# A nanobody against a PIN family protein

How does a binder hold a surface where greasy side chains lie among hydroxyls and charges? Covering hydrocarbon is usually favorable, but a polar group stripped of water needs a new partner. That was the problem posed by this site on a putative toxin of the PIN family, from a Meiothermus toxin-antitoxin system.

The target sequence: MRIVLDTNVFVSSLLSKPGSTTRRIRKAWEKGAFEVCTSEYQIEEIRRILNEKFRVLTTTSERAELIAEIRKACILIEPKQKRGLSKDEDDNPLLDLAVEAGAQYMVSGDEHVVSVKHKRLKILTPAQFLEQIKQSL

The starting nanobody: QVQLVESGGGLVRTGGSLRLSCAASGSGVIADSTKWYRQAPGLQREWIATIEADGSTKYASSVEGRFTGSRENEETVYLYLNNLEPEDTAVYYCEVYDFLTGRYYWGQGTQVTVSS

Co-folded model of the target and the binder:
């Protein structure tokens, strides 16, 4: 099962309280419950956000460990086609990535992204995705 | 769902101090930018402070030097109110931008009353 995680889901999985939905998604990923697809664009976005916005709330080793895990375990996809699936242009690179990767799910906390309709891609909140995979485990 | 709770208000004499708290709760929540506002009776709401995720702060001129904002963690921000004056009497509100949902949230406010 291939999925895409929103950038904010990755960041929250590092920063939020233990036992949060986003931390539980990351733990399931680390245990091999599903495959995560990403792009070089997303990896750099995560790095920049952690180092610039959340430097005080994280340690250098925590930031480096997350990036290394993403580079080691994610499937790297470089989208070749812009599809304009959302009115919010900031969402379109991840949506394009998810479609190009053949992802079954995209996970986002942003309701604008969740409202986007697509035949083959289901877009879920973190809580909805956890419920989806809890039944499969 | 993100929920905000302001606390720490109360009755204090002129020259006194209070510590206000803005606590965001919700699964996966990250309080990114936190702003403090106040509203005195009969007046419009006034921005007074901003505390960013990176720890940087900005203040309105009316409170600069007397009020200090700080971040405790990813969910909680404080506003220290020092050298309080009767003109500081107001309901104090926080507004939080949650990084996970990309949305702004408001609390119900906490009352600060400064007596002479």
């Amino acid at each position: 099962m291939r999925i895409v995680l929103d950038t904010n889901v990755f960041v929250s999985s590092l920063l939020s309280k233990p036992g949060s939905t986003t931390r539980r998604i990351r733990k399931a990923w680390e245990k091999g419950a599903f495959e995560v697809c990403t792009s070089e664009y997303q990896i750099e976005e995560i790095r920049r956000i952690l180092n610039e916005k959340f430097r005080v709330l994280t340690t250098t080793s925590e930031r480096a460990e997350l990036i290394a895990e993403i580079r080691k375990a994610c499937i790297l996809i470089e989208p070749k086609q812009k599809r304009g699936l959302s009115k919010d242009e900031d969402d379109n690179p991840l949506l394009d990535l998810a479609v190009e990767a053949g992802a079954q799910y995209m996970v986002s906390g942003d309701e604008h992204v969740v409202s986007v309709k697509h035949k083959r891609l289901k877009i879920l909140t973190p809580a909805q995705f956890l419920e989806q995979i809890k039944q499969s485990l | 769902q993100v929920q905000l709770v302001e606390s720490g208000g109360g009755l204090v004499r002129t020259g006194g101090s209070l510590r206000l708290s803005c606590a965001a709760s919700g699964s996966g929540v990250i309080a990114d930018s936190t702003k403090w506002y106040r509203q005195a009776p009969g007046l419009q709401r006034e921005w007074i402070a901003t505390i960013e995720a990176d720890g940087s702060t900005k203040y309105a001129s009316s409170v600069e030097g007397r009020f200090t904002g700080s971040r405790e963690n990813e969910e909680t921000v404080y506003l220290y109110l020092n050298n309080l004056e009767p003109e500081d009497t107001a309901v104090y509100y926080c507004e939080v931008y949650d990084f996970l949902t990309g949305r702004y949230y408001w609390g119900q406010g906490t009352q600060v009353t400064v007596s002479s």

Every structure and every effect on binding here was predicted by computer, and none was measured. Residues are numbered sequentially along each chain, without an antibody numbering scheme. Replacements were always in the nanobody, and each design was compared with the parent sequence, the best found up to then.

## The CDR2 edge

We begin with Asp54 to Ile in CDR2, where the aspartate had brushed the target's Glu52, Lys53 and Val56. Predicted affinity fell. Isoleucine lay against target Arg55, but that contact may have been poor compensation for removing an acid from an edge bearing positive charges.

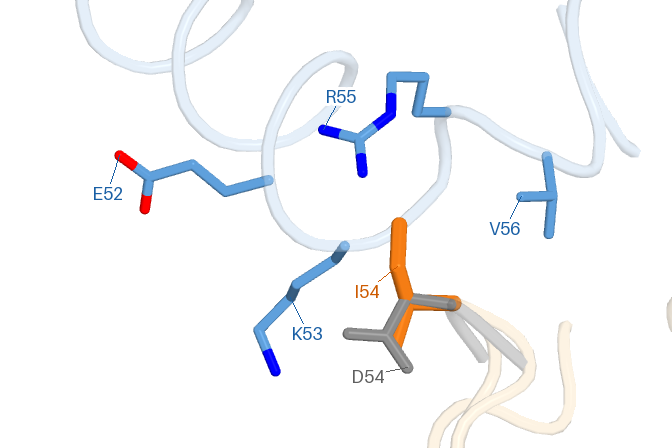
Asp54 to Ile near target Glu52, Lys53, Arg55 and Val56, with the old side chain gray, the new one orange and the target's residues blue. Throughout, dashed lines are the polar contacts of just the one model drawn; a bond that most other predictions lack is treated as absent in the text.

Next door, Ala53 rested on target Phe54, and it was changed to Asp. Predicted affinity dropped sharply, and no reliable bound arrangement emerged. A carboxylate pressed against an aromatic ring would probably lose water without gaining a partner.

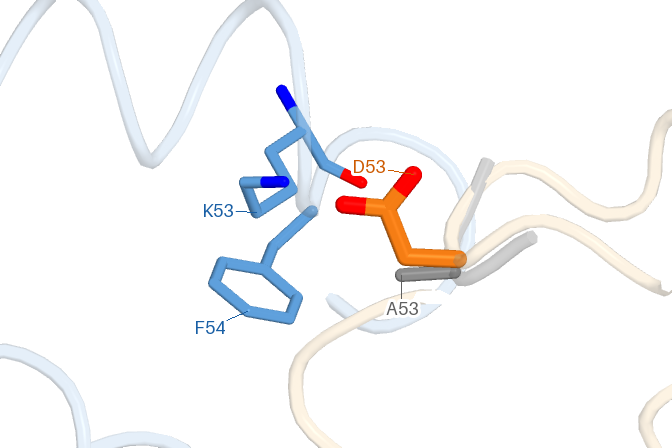
Ala53 to Asp, laid onto the earlier design's pose, beside target Lys53 and Phe54.

## Across the three loops

One design combined Gly28 to Asp in CDR1, Thr57 to Val in CDR2 and Gly102 to Lys in CDR3. Only Gly28 had made steady contact, a backbone hydrogen bond to target Ser12. Predicted affinity rose, and all three entered the parent sequence. Asp28 hydrogen-bonded to the target's Ser20 and Thr22 and to the backbone of Thr21 and Thr22. Lys102 formed a salt bridge with target Asp110, while Val57 stayed clear. Either new polar interaction could have helped.

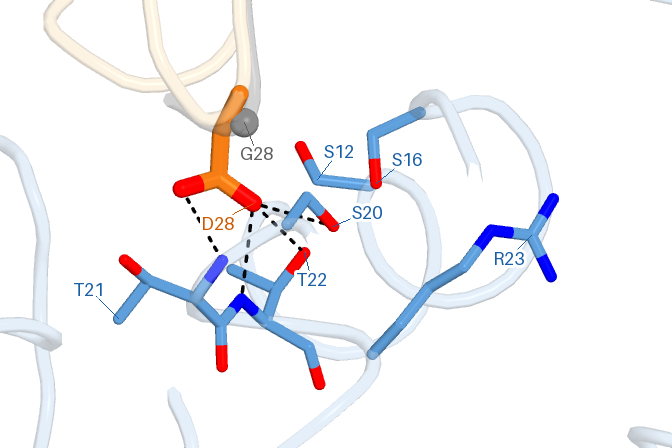
Gly28 to Asp among target Ser12, Ser16, Ser20, Thr21 and Thr22.

Asp54 to Met came with Thr101 to Ser in CDR3. The aspartate had grazed target Lys53 and Val56, and the threonine target Gly109 and Asp110. The pair lowered predicted affinity. Methionine spread over the target from Lys53 to Val56 and Ser101 remained marginal, but CDR1 lost hydrogen bonds from Ser27 to target Thr21 and from Asp28 to target Ser20. The extra packing may not have repaid those losses.

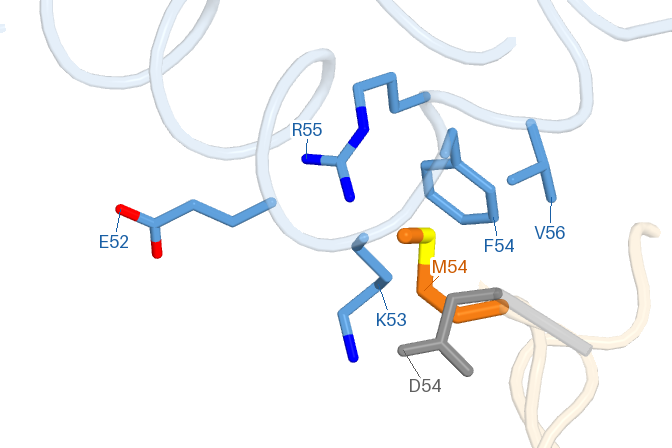
Asp54 to Met alongside target Lys53, Phe54, Arg55 and Val56.

Asp98 to Leu altered a CDR3 residue with no lasting target contact. Predicted affinity went up, and Leu98 was kept. It made no steady contact either, although Asp28 gained a hydrogen bond to target Ser16. The benefit was presumably indirect, perhaps through loop shape or the removal of a negative charge.

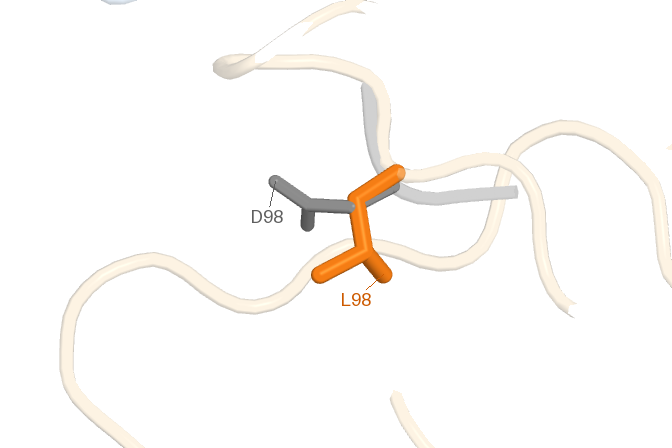
Asp98 to Leu, with no target residue close enough to draw.

## CDR3 and the nonpolar patch

Ser27 to His, Ala53 to Tyr and Phe99 to Ser were tried together. Ser27 had hydrogen-bonded to target Thr21, Ala53 had touched target Lys53 and Phe54, and Phe99 had nestled among the target's Asn8, Val11, Ile49 and Phe54. Predicted affinity fell steeply. His27 hardly reached Thr21, Tyr53 touched only Lys53, and Ser99 kept just the backbone hydrogen bond to Asn8. Uncovering the nonpolar patch was a likely cost, though not separable from the others.

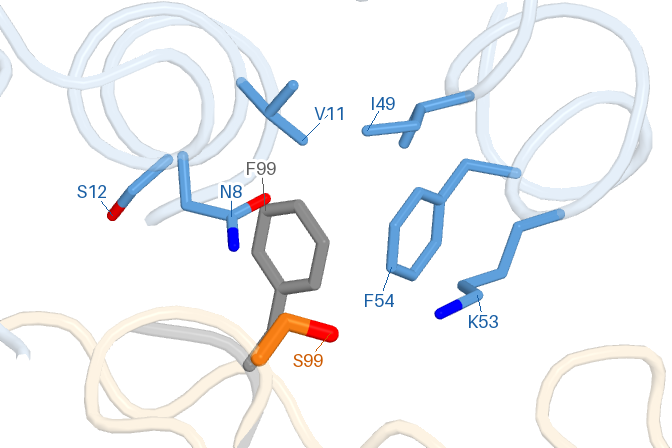
Phe99 to Ser by target Asn8, Val11, Ile49 and Phe54.

Then came Leu100 to Met, Thr101 to Ile and Lys102 to Ile. Leu100 had lain against the target's Asn8, Val9, Thr22, Gly109 and Pro126, Thr101 had been peripheral, and Lys102 had touched target Asp110. A large fall in predicted affinity followed. Met100 lost Gly109, Ile101 stayed peripheral, and Ile102 met Asp110 with no charge to offer. Both fit and charge pairing may have suffered.

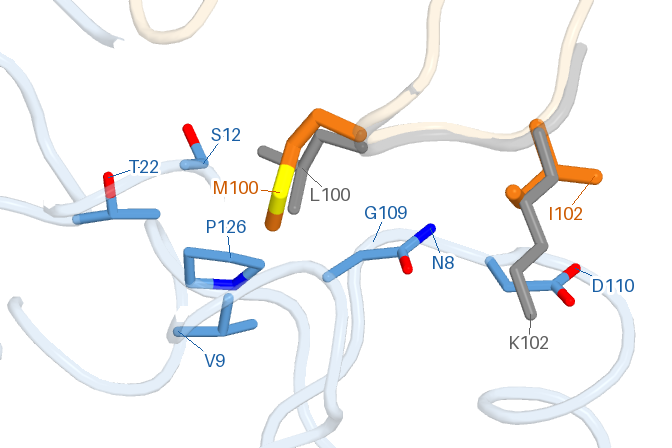
Leu100 to Met and Lys102 to Ile near target Asn8, Val9, Thr22, Gly109 and Asp110.

Tyr97 to Arg changed another CDR3 residue without a steady target partner. Predicted affinity was essentially unchanged, so the parent sequence stood. Arginine found no partner either, which may explain why such different chemistry was tolerated.

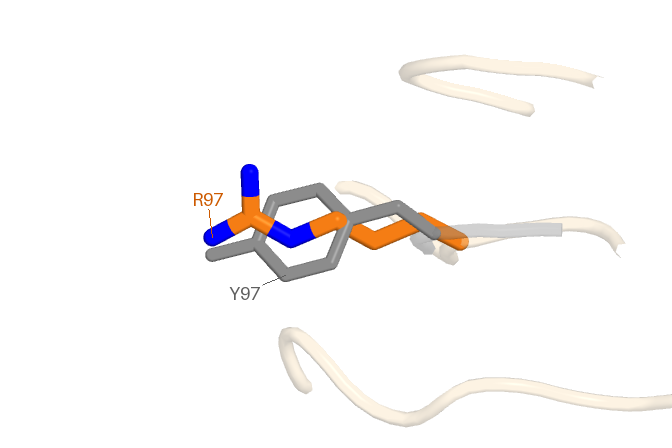
Tyr97 to Arg, with no target residue near enough to show.

## Around the target's Lys53

Back in CDR2, Asp54 to Leu replaced a side chain that skimmed target Glu52 and Lys53. Predicted affinity declined. Leucine packed against both, yet as with isoleucine and methionine, hydrocarbon seemed a poor match for this charged edge.

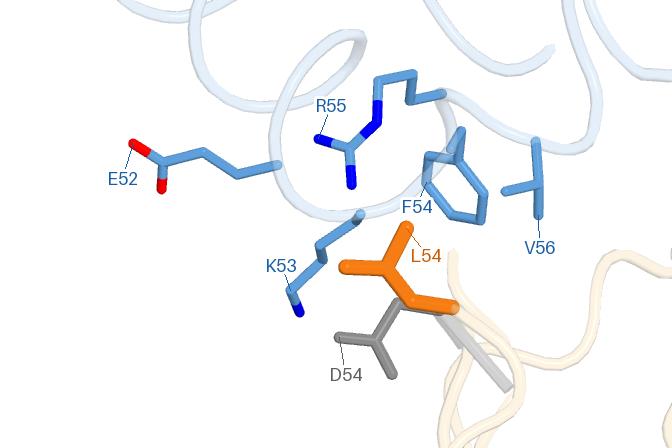
Asp54 to Leu beside target Glu52, Lys53 and Arg55.

Asp54 to Glu was paired with Ala31 to Leu in CDR1. The aspartate had the same faint contacts, and the alanine no steady ones. This raised predicted affinity, and both replacements were carried forward. Glu54 packed against target Lys53 and made a backbone-to-backbone hydrogen bond with it, while Leu31 just reached target Phe54. A longer acid may have fitted better while preserving the charge, but the leucine could also have contributed.

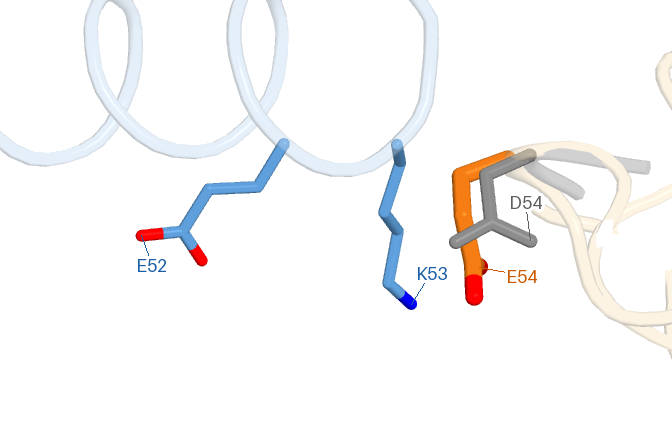
Asp54 to Glu next to target Glu52 and Lys53.

Another design joined Asp32 to Glu, Phe99 to Ile and Leu100 to Pro. Asp32 in CDR1 had formed a salt bridge with target Lys53, Phe99 had covered the nonpolar patch, and Leu100 had touched target Asn8, Val9, Thr22 and Gly109. Predicted affinity plunged. Glu32 kept the salt bridge, but Ile99 lost target Ile49 and the backbone bond to Asn8, and Pro100 lost Val9 and Thr22. Proline's rigid backbone may have distorted the loop tip.

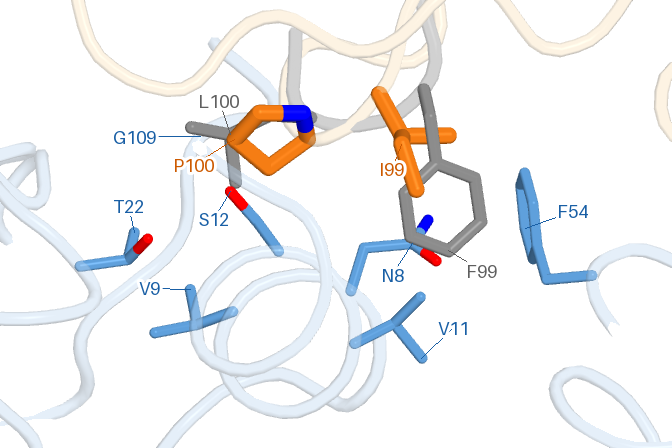
Leu100 to Pro and Phe99 to Ile near target Asn8, Val9, Val11, Thr22 and Phe54.

## CDR1 and the hydroxyl cluster

Asp28 now hydrogen-bonded to the target's Ser16, Ser20, Thr21 and Thr22, and one design changed only Asp28 to Leu. Predicted affinity fell a long way. Leucine, though similar in size, made none of those bonds and simply leaned on target Thr21, Thr22 and Pro126. The hydroxyls and backbone amides had probably lost the acceptor they needed.

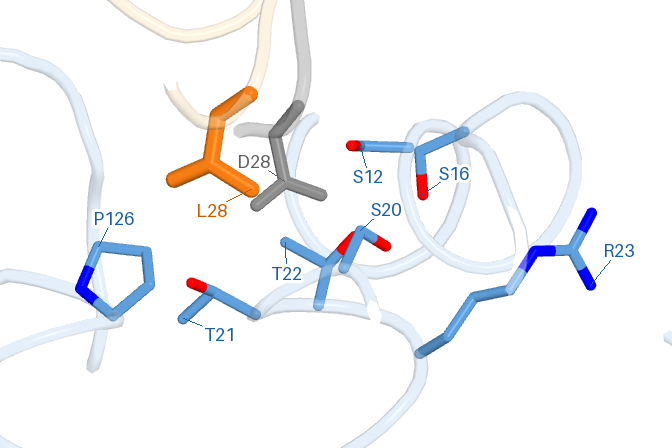
Asp28 to Leu among target Ser16, Ser20, Thr21, Thr22 and Pro126.

Asp28 to Glu put a longer acid into that same network. Predicted affinity fell, though less than with leucine. Glutamate retained most of the bonds but missed target Ser20, and Ser27 lost its bonds to target Thr21. Length, as well as charge, appeared to matter.

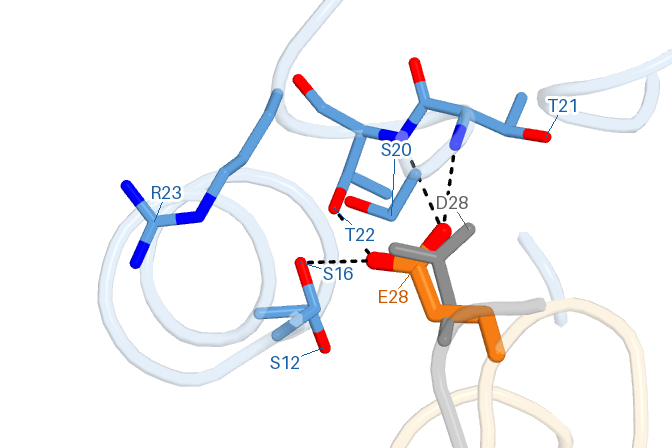
Asp28 to Glu among target Ser16, Ser20, Thr21 and Thr22.

Ser27 to Leu accompanied Phe99 to Leu and Thr101 to Ala. The old residues had, respectively, bonded to target Thr21, covered the nonpolar patch, and grazed target Gly109 and Asp110. The result was lower predicted affinity. Leu27 could not make the serine's bonds, Leu99 kept most contacts but fell short of target Ile49, and Ala101 remained marginal. Either leucine could have been responsible.

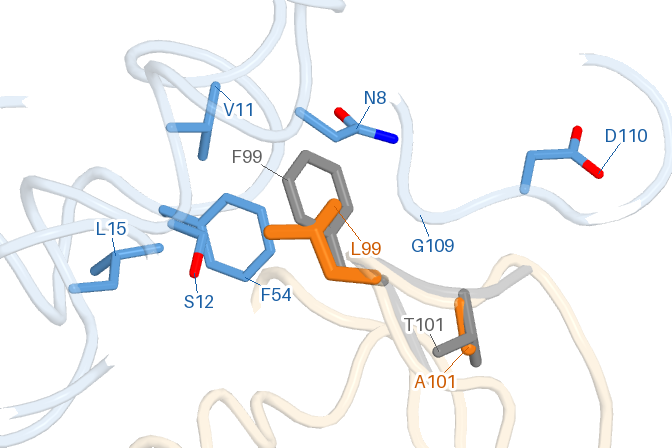
Phe99 to Leu and Thr101 to Ala near target Asn8, Val11, Phe54, Gly109 and Asp110.

## The CDR3 tip and its neighbors

Leu100 to Phe enlarged the residue lying against target Asn8, Val9, Thr22 and Gly109. Predicted affinity went down. The ring kept those contacts and added target Ser12 and Pro126, while Asp28 stopped packing on target Thr21. The bulk may have disturbed neighboring CDR1, but the contacts alone did not explain the fall.

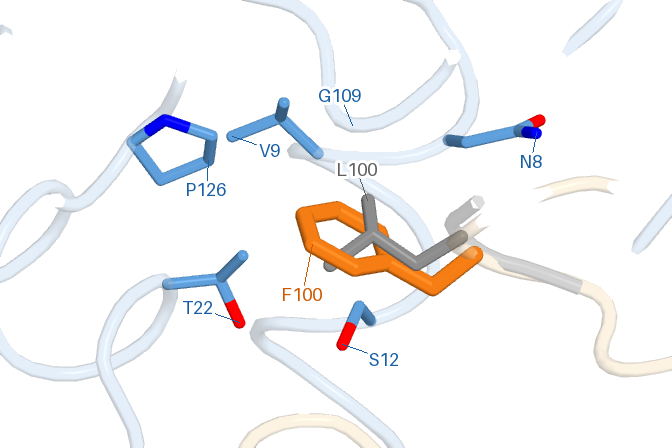
Leu100 to Phe among target Asn8, Val9, Ser12, Thr22, Gly109 and Pro126.

Ala53 to Val, Phe99 to Tyr and Arg103 to Gly came as a set. Ala53 had touched target Lys53, Phe99 had sat on the nonpolar patch, and Arg103 had formed a salt bridge with target Glu111. Predicted affinity dropped heavily. Val53 added target Phe54 and Leu57, but Tyr99 lost target Ile49 and the bond to Asn8, and the salt bridge vanished. A poorly accommodated hydroxyl and the missing charge were both plausible causes.

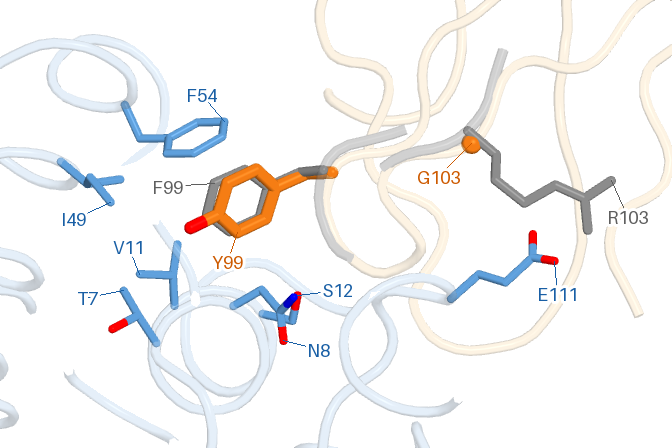
Phe99 to Tyr and Arg103 to Gly near target Asn8, Val11, Ile49, Phe54 and Glu111.

Leu100 to Ser and Thr101 to Glu changed the leucine over target Val9 and the threonine skirting target Gly109 and Asp110. Predicted affinity sank markedly. Ser100 traded all the leucine's packing for a hydrogen bond to target Ser12, and Glu101 hovered near Asp110. Lost burial and repulsion between acids may both have counted.

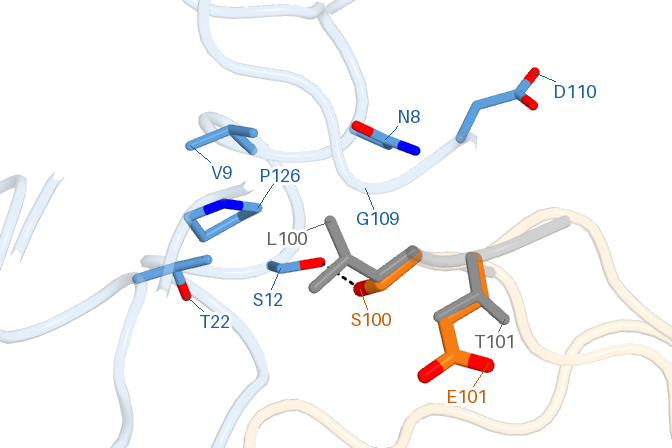
Leu100 to Ser and Thr101 to Glu near target Val9, Ser12, Gly109 and Asp110.

Asp28 to Tyr was combined with Ala53 to Pro and Thr101 to Ser. Asp28 had held the hydroxyl cluster, Ala53 had touched target Lys53, and Thr101 had been peripheral. The fall in predicted affinity was large. Tyr28 reached target Pro126 and the backbone of Ala127 but abandoned the aspartate's network, and Ser27 lost its bonds too. Pro53 added target Phe54, and Ser101 changed little. Given the single replacements at position 28, the broken network was a likely contributor.

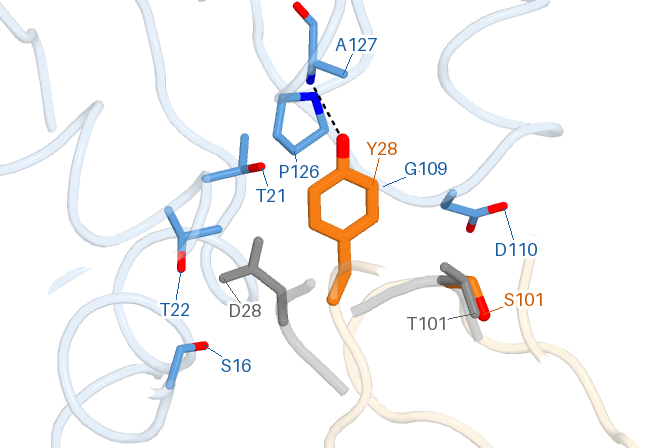
Asp28 to Tyr and Thr101 to Ser near target Thr21, Thr22, Asp110, Pro126 and Ala127.

## What the target asks of a binder

The best design carried Gly28 to Asp, Ala31 to Leu, Asp54 to Glu, Thr57 to Val, Asp98 to Leu and Gly102 to Lys. Its predicted affinity was far above the starting nanobody's, and its interface was modelled with confidence.

Its sequence: QVQLVESGGGLVRTGGSLRLSCAASGSDVILDSTKWYRQAPGLQREWIATIEAEGSVKYASSVEGRFTGSRENEETVYLYLNNLEPEDTAVYYCEVYLFLTKRYYWGQGTQVTVSS

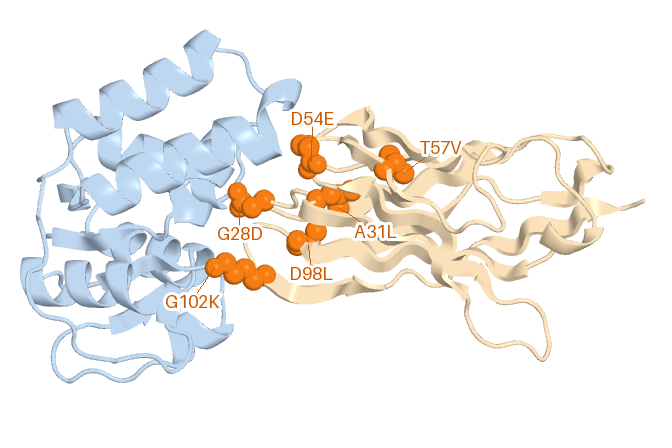
The final complex, with the target pale blue, the binder pale orange and side chains that differ from the start as orange spheres.

The predictions favor a nonpolar center: Phe99 on the target's Val11, Ile49 and Phe54, and a medium-sized Leu100 on its Val9. Ile30, never varied, also covers target Leu15 and Phe54. Beside this center they favor a short acid, Asp28, in the target's serine and threonine cluster, supported by the hydroxyl of Ser27.

Around the edge, the favored design pairs opposite charges: Asp32 and Glu54 near target Lys53, Glu75 with target Lys17, and Lys102 and Arg103 by target Asp110 and Glu111, although these pairings were not individually established. It also keeps a small Ala53 and, away from the target, Leu98.

The predictions argue against hydrocarbon at binder positions 28 and 54, an acid at 53, and a bulky ring at 100. They also warn against adding contact for its own sake, since several side chains touched more of this target while predicted affinity fell.